Mutating a nanobody against 8-oxo-dGTP diphosphatase

The target is 8-oxo-dGTP diphosphatase from Candidatus Roizmanbacteria: MYEQYLIVYCLAAFIIDSKNRILIVKKSSSEQIDAGMWVVPGGKVHQDEHVVDALKREVKEEVGLSVVSFQWIGEDVFKNSGKYFHGAHFMCKVKSSKKIVLENKLEDFRWITKNEVDGFQIPKGIKRDILNVFKNYRLQ

The starting nanobody, numbered sequentially along its chain as the target is: QVQLVESGGGLVQAGGSLRLSCAASGSISGASFLGWYRQAPGKQRELVAAIMMKNSIYYADSVKGRFTLSRDNAKNTVYLQMNSLKPEDTAVYYCNVFKGGTYWGQGTQVTVSS

Predicted complex (target, then binder):
């Protein structure tokens, strides 16, 4: 007999700028998932919402940027509080990387290079795909 | 280790139709992402249409109502039916599959002449 779990569909946006840097944001210590850690913009896909529309919405809401291109690069599955989270990971470019406007639940942001990644507390699945973006995107 | 082979591209006059095929060397059943990107010279690669998790289908606004994405799991093939083609649809079209890893085809040229 197998157990059925509630699955939460979510996304993560790996935003790369013209200087080959990736945007990371610091979650508030009061957040339920990854509190106080550095992550990338993202969030849950709403009922009746396509994941691509959620991607554009979350990037705009959380950091004030407008996605102009994106590519599905990976996924992550993890369990938290009895729920399974299935996250679609997108590499993204934005119209302008100037003027970051953080949502209240985010405390800080940084544009980081590959060499700076190890200096931040980043969840394993996010860090893996940050490194994959640096590796694969430099070849394009 | 999935290989993807696109076919069906070519030259067509505006208002015409093409059907792109992407044949996979392995099963596409259970893939998290099955879709088509395109890239015109000097432009960024953009998602055209995809079947994503929970069988949700996405179409770019520029192709809604004109393009239809479908799949045939028995043949391990993804199709893009492109109708009412415009010169702006001219691009290299790439098949992309994510199933435990990401796989790309080599691309097929679509050229729409006026």
């Amino acid at each position: 007999m197998y157990e059925q779990y509630l699955i939460v569909y979510c996304l993560a946006a790996f935003i790369i700028d013209s200087k080959n840097r990736i945007l990371i944001v610091k979650k508030s210590s009061s957040e339920q998932i990854d509190a106080g850690m550095w992550v990338v913009p993202g969030g849950k896909v709403h009922q009746d919402e396509h994941v691509v529309d959620a991607l554009k919405r979350e990037v705009k809401e959380e950091v004030g940027l407008s996605v102009v291109s994106f590519q599905w690069i990976g996924e992550d599955v993890f369990k938290n509080s009895g729920k399974y989270f299935h996250g679609a990971h997108f590499m993204c470019k934005v119209k302008s990387s100037k003027k970051i406007v953080l949502e209240n639940k985010l405390e800080d942001f940084r544009w980081i290079t590959k060499n700076e990644v190890d200096g931040f507390q980043i969840p394993k699945g996010i860090k893996r795909d940050i490194l994959n973006v640096f590796k694969n995107y430099r070849l394009q | 280790q999935v290989q993807l082979v696109e076919s069906g591209g070519g030259l067509v006059q505006a208002g015409g139709s093409l059907r792109l095929s992407c044949a996979a060397s392995g099963s596409i059943s259970g893939a998290s992402f099955l879709g088509w990107y395109r890239q015109a010279p000097g432009k960024q690669r953009e998602l055209v249409a995809a079947i994503m998790m929970k069988n949700s289908i996405y179409y770019a606004d520029s192709v809604k109502g004109r393009f239809t994405l479908s799949r045939d799991n028995a043949k391990n093939t993804v199709y893009l039916q492109m109708n009412s083609l415009k010169p702006e649809d001219t691009a290299v079209y790439y098949c992309n599959v994510f199933k435990g890893g990401t796989y790309w085809g080599q691309g097929t040229q679509v050229t729409v002449s006026s």

All structures and binding outcomes here are computed predictions, and none was measured in an assay.

The starting nanobody is the first template, meaning the best design so far. Its Y58, in the CDR2 loop, rests against target V52. Is Y58S predicted to be enhancing, neutral or detrimental for affinity? Strongly detrimental. No reliable binding pose emerges, and the template stays. Serine is probably too small to cover the valine as an aromatic ring does.

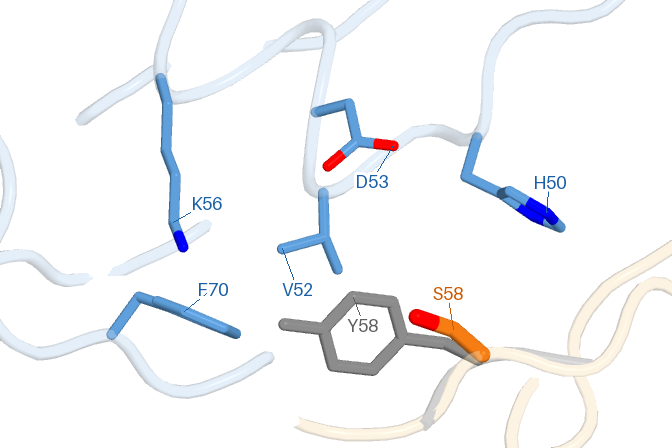
Y58S laid onto the template's pose near target H50, V52 and F70, with the old side chain gray, the new one orange and target residues blue. Each close-up shows one of several predicted models, with close polar atoms joined by dashes; the description keeps to bonds found in a majority of the models.

Binder M52 touches target V51, V52 and W72, Y58 touches V52, and F98 in CDR3 lies along W72, I73, G74 and E75. Binder N96 has no steady partner. In the model, does M52L+Y58V+N96E+F98H tighten or loosen the complex? It loosens it greatly, leaving no dependable pose. Losing the ring at 58 again may be enough, but the four effects cannot be separated.

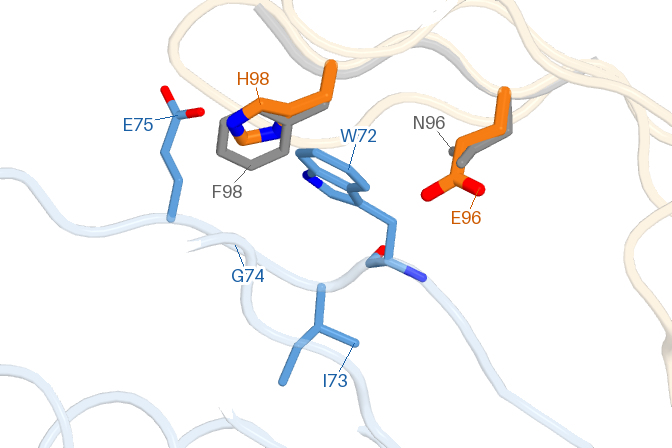
F98H and N96E laid onto the template's pose beside target W72, I73, G74 and E75.

Binder S56 and I57 only graze target H50, while Y58 meets V52 and F98 meets the strand from W72 to E75. What does S56L+I57N+Y58N+F98W do to the predicted strength of the complex? It weakens it sharply, and the binder cannot be placed with confidence. Asparagine may cover V52 poorly, and tryptophan may crowd the strand.

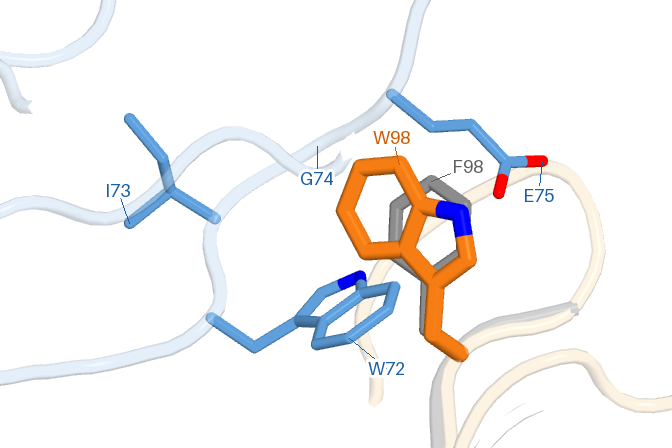
F98W laid onto the template's pose along target W72 to E75.

Binder F33, in CDR1, leans on target W72. Binder I57 brushes H50, Y58 touches V52, and F98 spans W72 to E75. What would you expect F33V+I57T+Y58F+F98M to do to binding, if anything? It probably weakens it a great deal, and the model settles on no pose. A ring survives at 58, but two rings beside W72 disappear, which is a plausible cause.

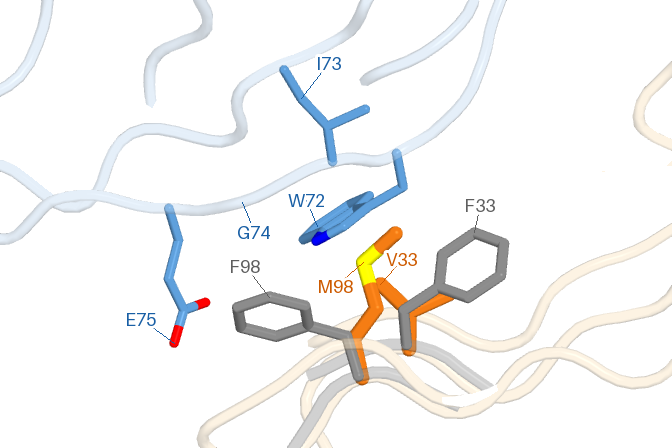
F98M and F33V laid onto the template's pose near target W72, I73, G74 and E75.

Binder M53, in CDR2, contacts target Y9, W72 and H86. Binder F33 and F98 also meet W72, and Y58 meets V52. Is F33L+M53F+Y58F+F98I likely to make the binder stickier? No, likely far less sticky, with no trustworthy pose. Every replacement is hydrophobic, which suggests that shape matters here as well as oiliness.

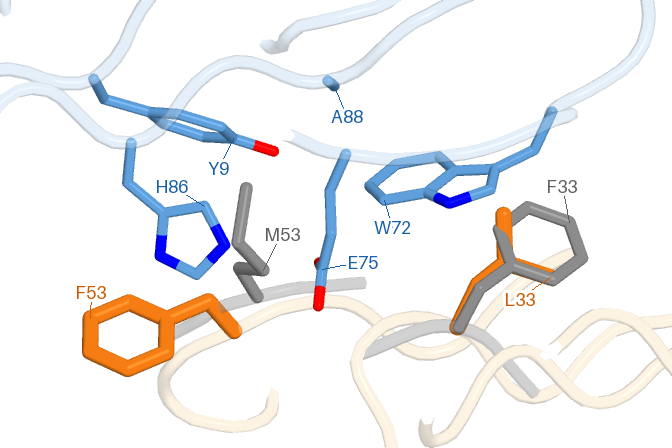
M53F and F33L laid onto the template's pose near target Y9, W72 and H86.

Binder S56, in CDR2, scarcely reaches target H50. Does S56Q make the modelled binder stickier? Yes, much stickier, and it becomes the template. Q56 lies against H50 and hydrogen-bonds to the backbone of target E49 and V51. Glutamine's longer reach probably lets its amide find backbone groups that serine could not. Nearby, binder I57 now makes a backbone hydrogen bond to H50.

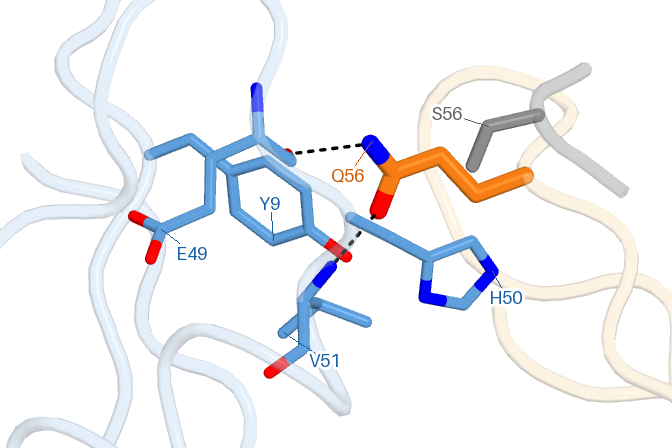
S56Q beside target E49, H50 and V51.

Binder S32, in CDR1, touches target W72 and hydrogen-bonds to E75. Binder F33 touches W72, M52 touches V52 and W72, and Y58 now meets H50, V52 and F70. Is S32A+F33Y+M52R+Y58T predicted to be enhancing, neutral or detrimental for affinity? Severely detrimental, with no credible pose. Alanine cannot make the side-chain bond to E75, arginine brings charge to a hydrophobic patch, and the ring at 58 is gone. Any of these could contribute.

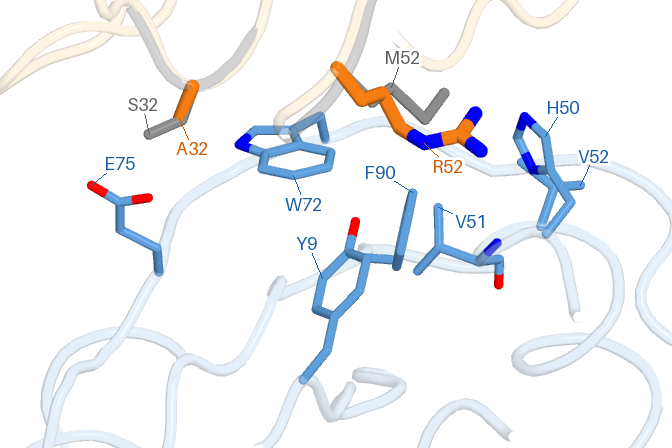
M52R and S32A laid onto the template's pose near target V51, V52, W72 and E75.

Binder Y58 sits against target H50, V52 and F70. In the model, does Y58N alone tighten or loosen the complex? It loosens it drastically, and the pose becomes uncertain. As with serine, a small polar side chain seems unable to replace tyrosine's broad surface, even with Q56 present. This mutation could also account for much of the loss in the earlier combination that contained it.

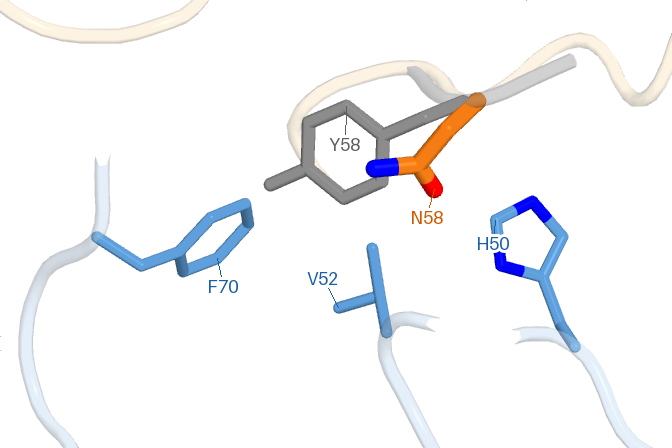
Y58N laid onto the template's pose beside target H50, V52 and F70.

Binder S32, F33, M52 and F98 all touch target W72. S32 also bonds to E75, M52 reaches V52, and F98 extends along the strand. What does S32R+F33L+M52F+F98Y do to the predicted strength of the complex? It weakens it badly, and no convincing pose remains. Y58 is intact, so reshaping the group around W72 appears costly in itself, though no one mutation can be blamed.

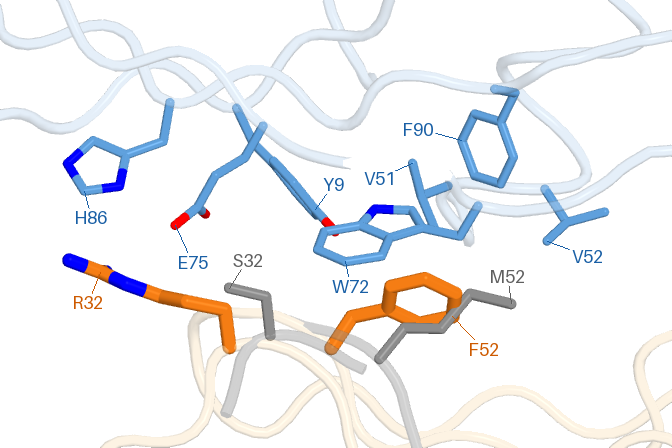
M52F and S32R near target V52, W72, E75 and F90.

Binder S32 bonds to target E75 and, like F33, touches W72. The backbone of I57 bonds to H50, and Y58 covers H50, V52 and F70. What would you expect S32V+F33Y+I57V+Y58F to do to binding? It probably weakens it greatly, with no reliable pose. These changes look mild, but valine has no hydroxyl to offer E75, and the hydroxyls added at 33 and removed at 58 may also matter.

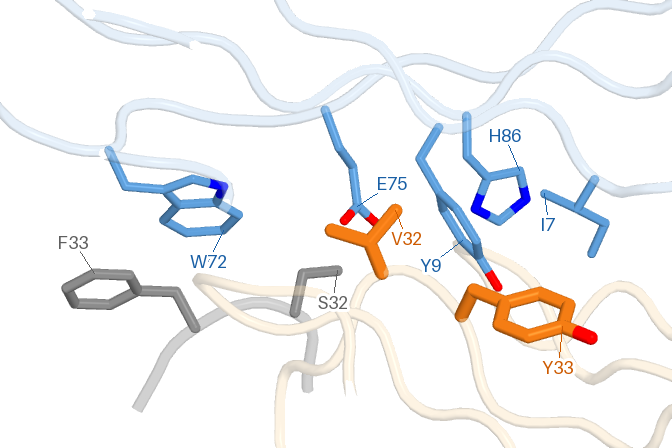
S32V and F33Y near target Y9, W72, E75 and H86.

Binder M53 touches target Y9, W72, H86 and A88, and I57 bonds through its backbone to H50. Binder Y58 covers the patch around V52, and F98 follows W72 to E75. Is M53S+I57N+Y58K+F98Y likely to make the binder stickier? No, likely much less sticky, and the model finds no firm placement. All four replacements are more polar, so hydrophobic contact is probably lost at several points.

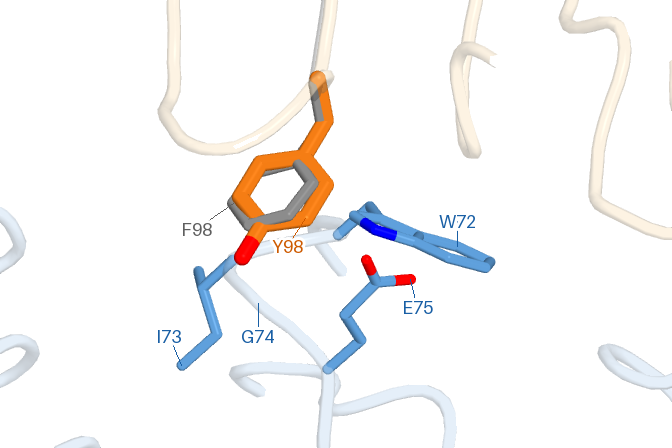
F98Y laid onto the template's pose along target W72 to E75.

Binder M52 touches target V52 and W72, and M53 touches Y9, W72, H86 and A88. Binder I57 has its backbone bond to H50, while T102 in CDR3 grazes Y137. Does M52F+M53L+I57L+T102N make the modelled binder stickier? Yes, stickier, and all four carry forward into the template. F52 reaches target H50, V51, V52, W72 and F90. L53 keeps Y9, W72 and H86, L57 keeps the backbone bond, and N102 only brushes W72 and I73. Better filling by the phenyl ring is a plausible reason, but no variant isolates it. M52F also belonged to an earlier combination that fared poorly, so a group's result need not apply to each member.

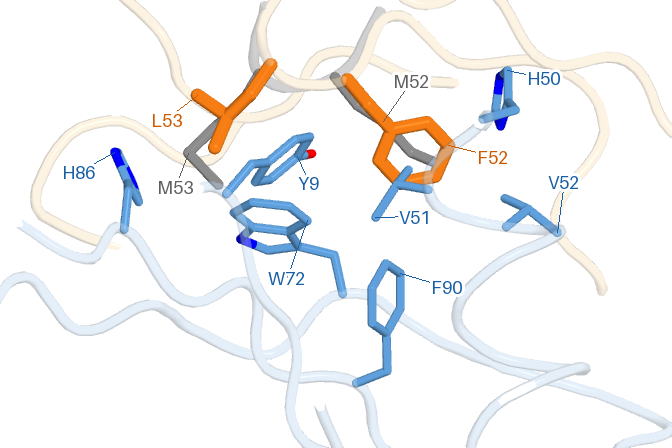
M52F and M53L among target Y9, V51, V52, W72, H86 and F90.

Binder S32 and F33 touch target W72, with S32 bonded to E75. Binder F52 sits among H50, V51, V52, W72 and F90, and K54 in CDR2 rests on Y9. Is S32Y+F33L+F52M+K54W predicted to be enhancing, neutral or detrimental for affinity? Highly detrimental, with no dependable pose. Methionine at 52 supported a pose in earlier templates, so added bulk at 32 or 54, or the lost ring at 33, seems the likelier cause.

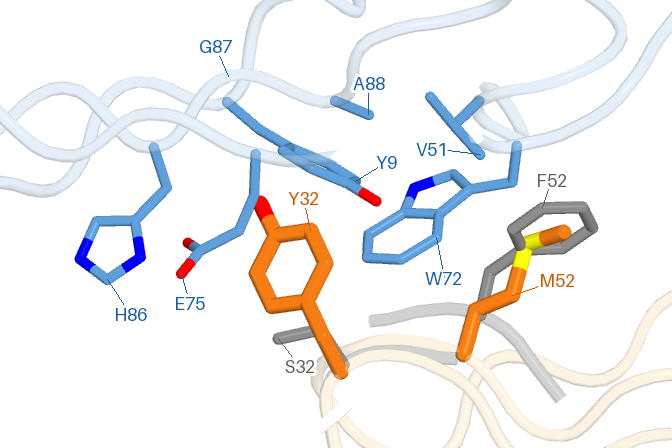
F52M and S32Y near target Y9, V51, W72, E75 and H86.

Binder G100, in CDR3, has no steady contact with the target. In the model, does G100R tighten or loosen the complex? Neither; it is about the same, and the template keeps glycine. R100 barely reaches target E75. Opposite charges attract, but such a glancing and probably water-exposed contact may be worth little.

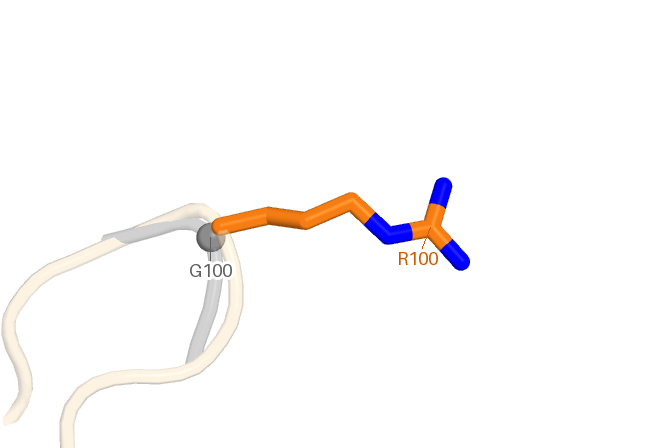
G100R, with no target residue close enough to be drawn.

Binder K54 lies against target Y9. What does K54G do to the predicted strength of the complex? It strengthens it, and joins the template. G54 has no steady target contact, but neighbouring L53 gains a backbone hydrogen bond to Y9. Removing the side chain may give the loop the room or flexibility to make that bond.

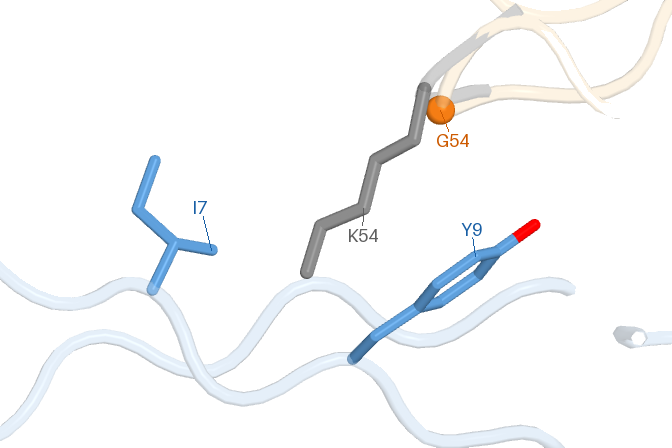
K54G near target I7 and Y9.

Binder F52 nestles among target H50, V51, V52, W72 and F90. What would you expect F52Y to do to binding, if anything? It probably weakens it severely. No confident placement survives, and the template keeps F52. The only addition is a hydroxyl, which may lack both space and a hydrogen-bond partner in this largely nonpolar site.

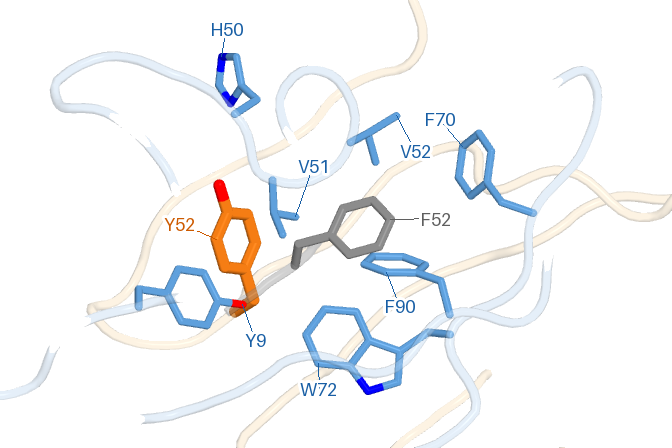
F52Y laid onto the template's pose among target V51, V52, F70, W72 and F90.

Binder F33 leans on target W72. Is F33Y likely to make the binder stickier? No, likely less sticky, so F33 stays. Y33 still rests on W72, and the contacts do not explain the loss. The hydroxyl may cost something to shield from water while gaining no partner.

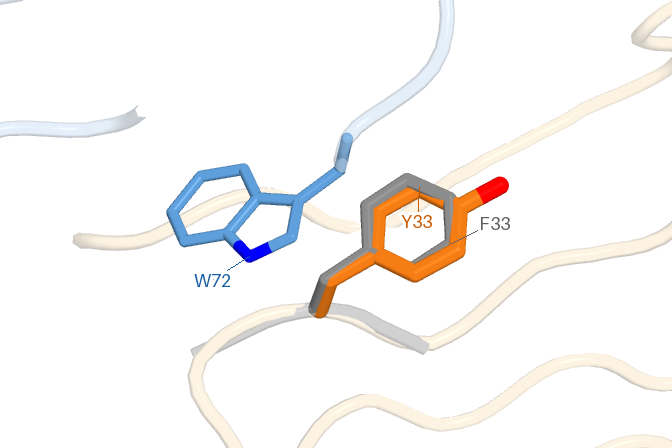
F33Y beside target W72.

The best design carries M52F+M53L+K54G+S56Q+I57L+T102N. It has a confident modelled interface and is predicted to bind far better than the starting nanobody: QVQLVESGGGLVQAGGSLRLSCAASGSISGASFLGWYRQAPGKQRELVAAIFLGNQLYYADSVKGRFTLSRDNAKNTVYLQMNSLKPEDTAVYYCNVFKGGNYWGQGTQVTVSS

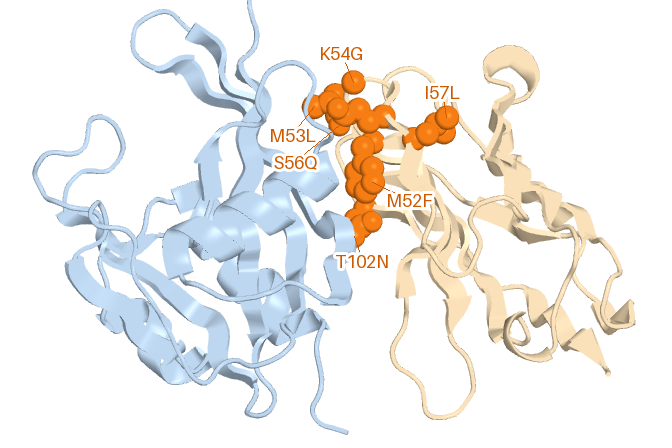
The whole final complex, with the target pale blue, the binder pale orange and the side chains that differ from the start as orange spheres.

The predictions favor a closely fitted, mostly hydrophobic surface around target W72 and V52. Binder F33, F52, L53 and F98 gather on W72, while F52 and Y58 cover V52. Phenylalanine is preferred to tyrosine at 33 and especially at 52. Position 58 appears to need a large ring, since serine and asparagine each undo the pose; phenylalanine there was tried only in combinations. Every variant that changes S32, which bonds to target E75, or F98 fares poorly, although neither was changed alone. The framework contributes too, with Y37 and W104 on target Q71, L47 on F70, and Q44 bonded to K93.

Around this core, the predictions favor hydrogen bonds from CDR2. Glutamine at 56 reaches the backbone of target E49 and V51, the backbone of binder 57 meets H50, and glycine at 54 appears to let L53 bond to Y9. They argue against small polar residues at 58, extra hydroxyls at 33 and 52, and replacing several of the residues around W72 with ones of very different shape or polarity. An added positive charge at 100 brings no predicted gain.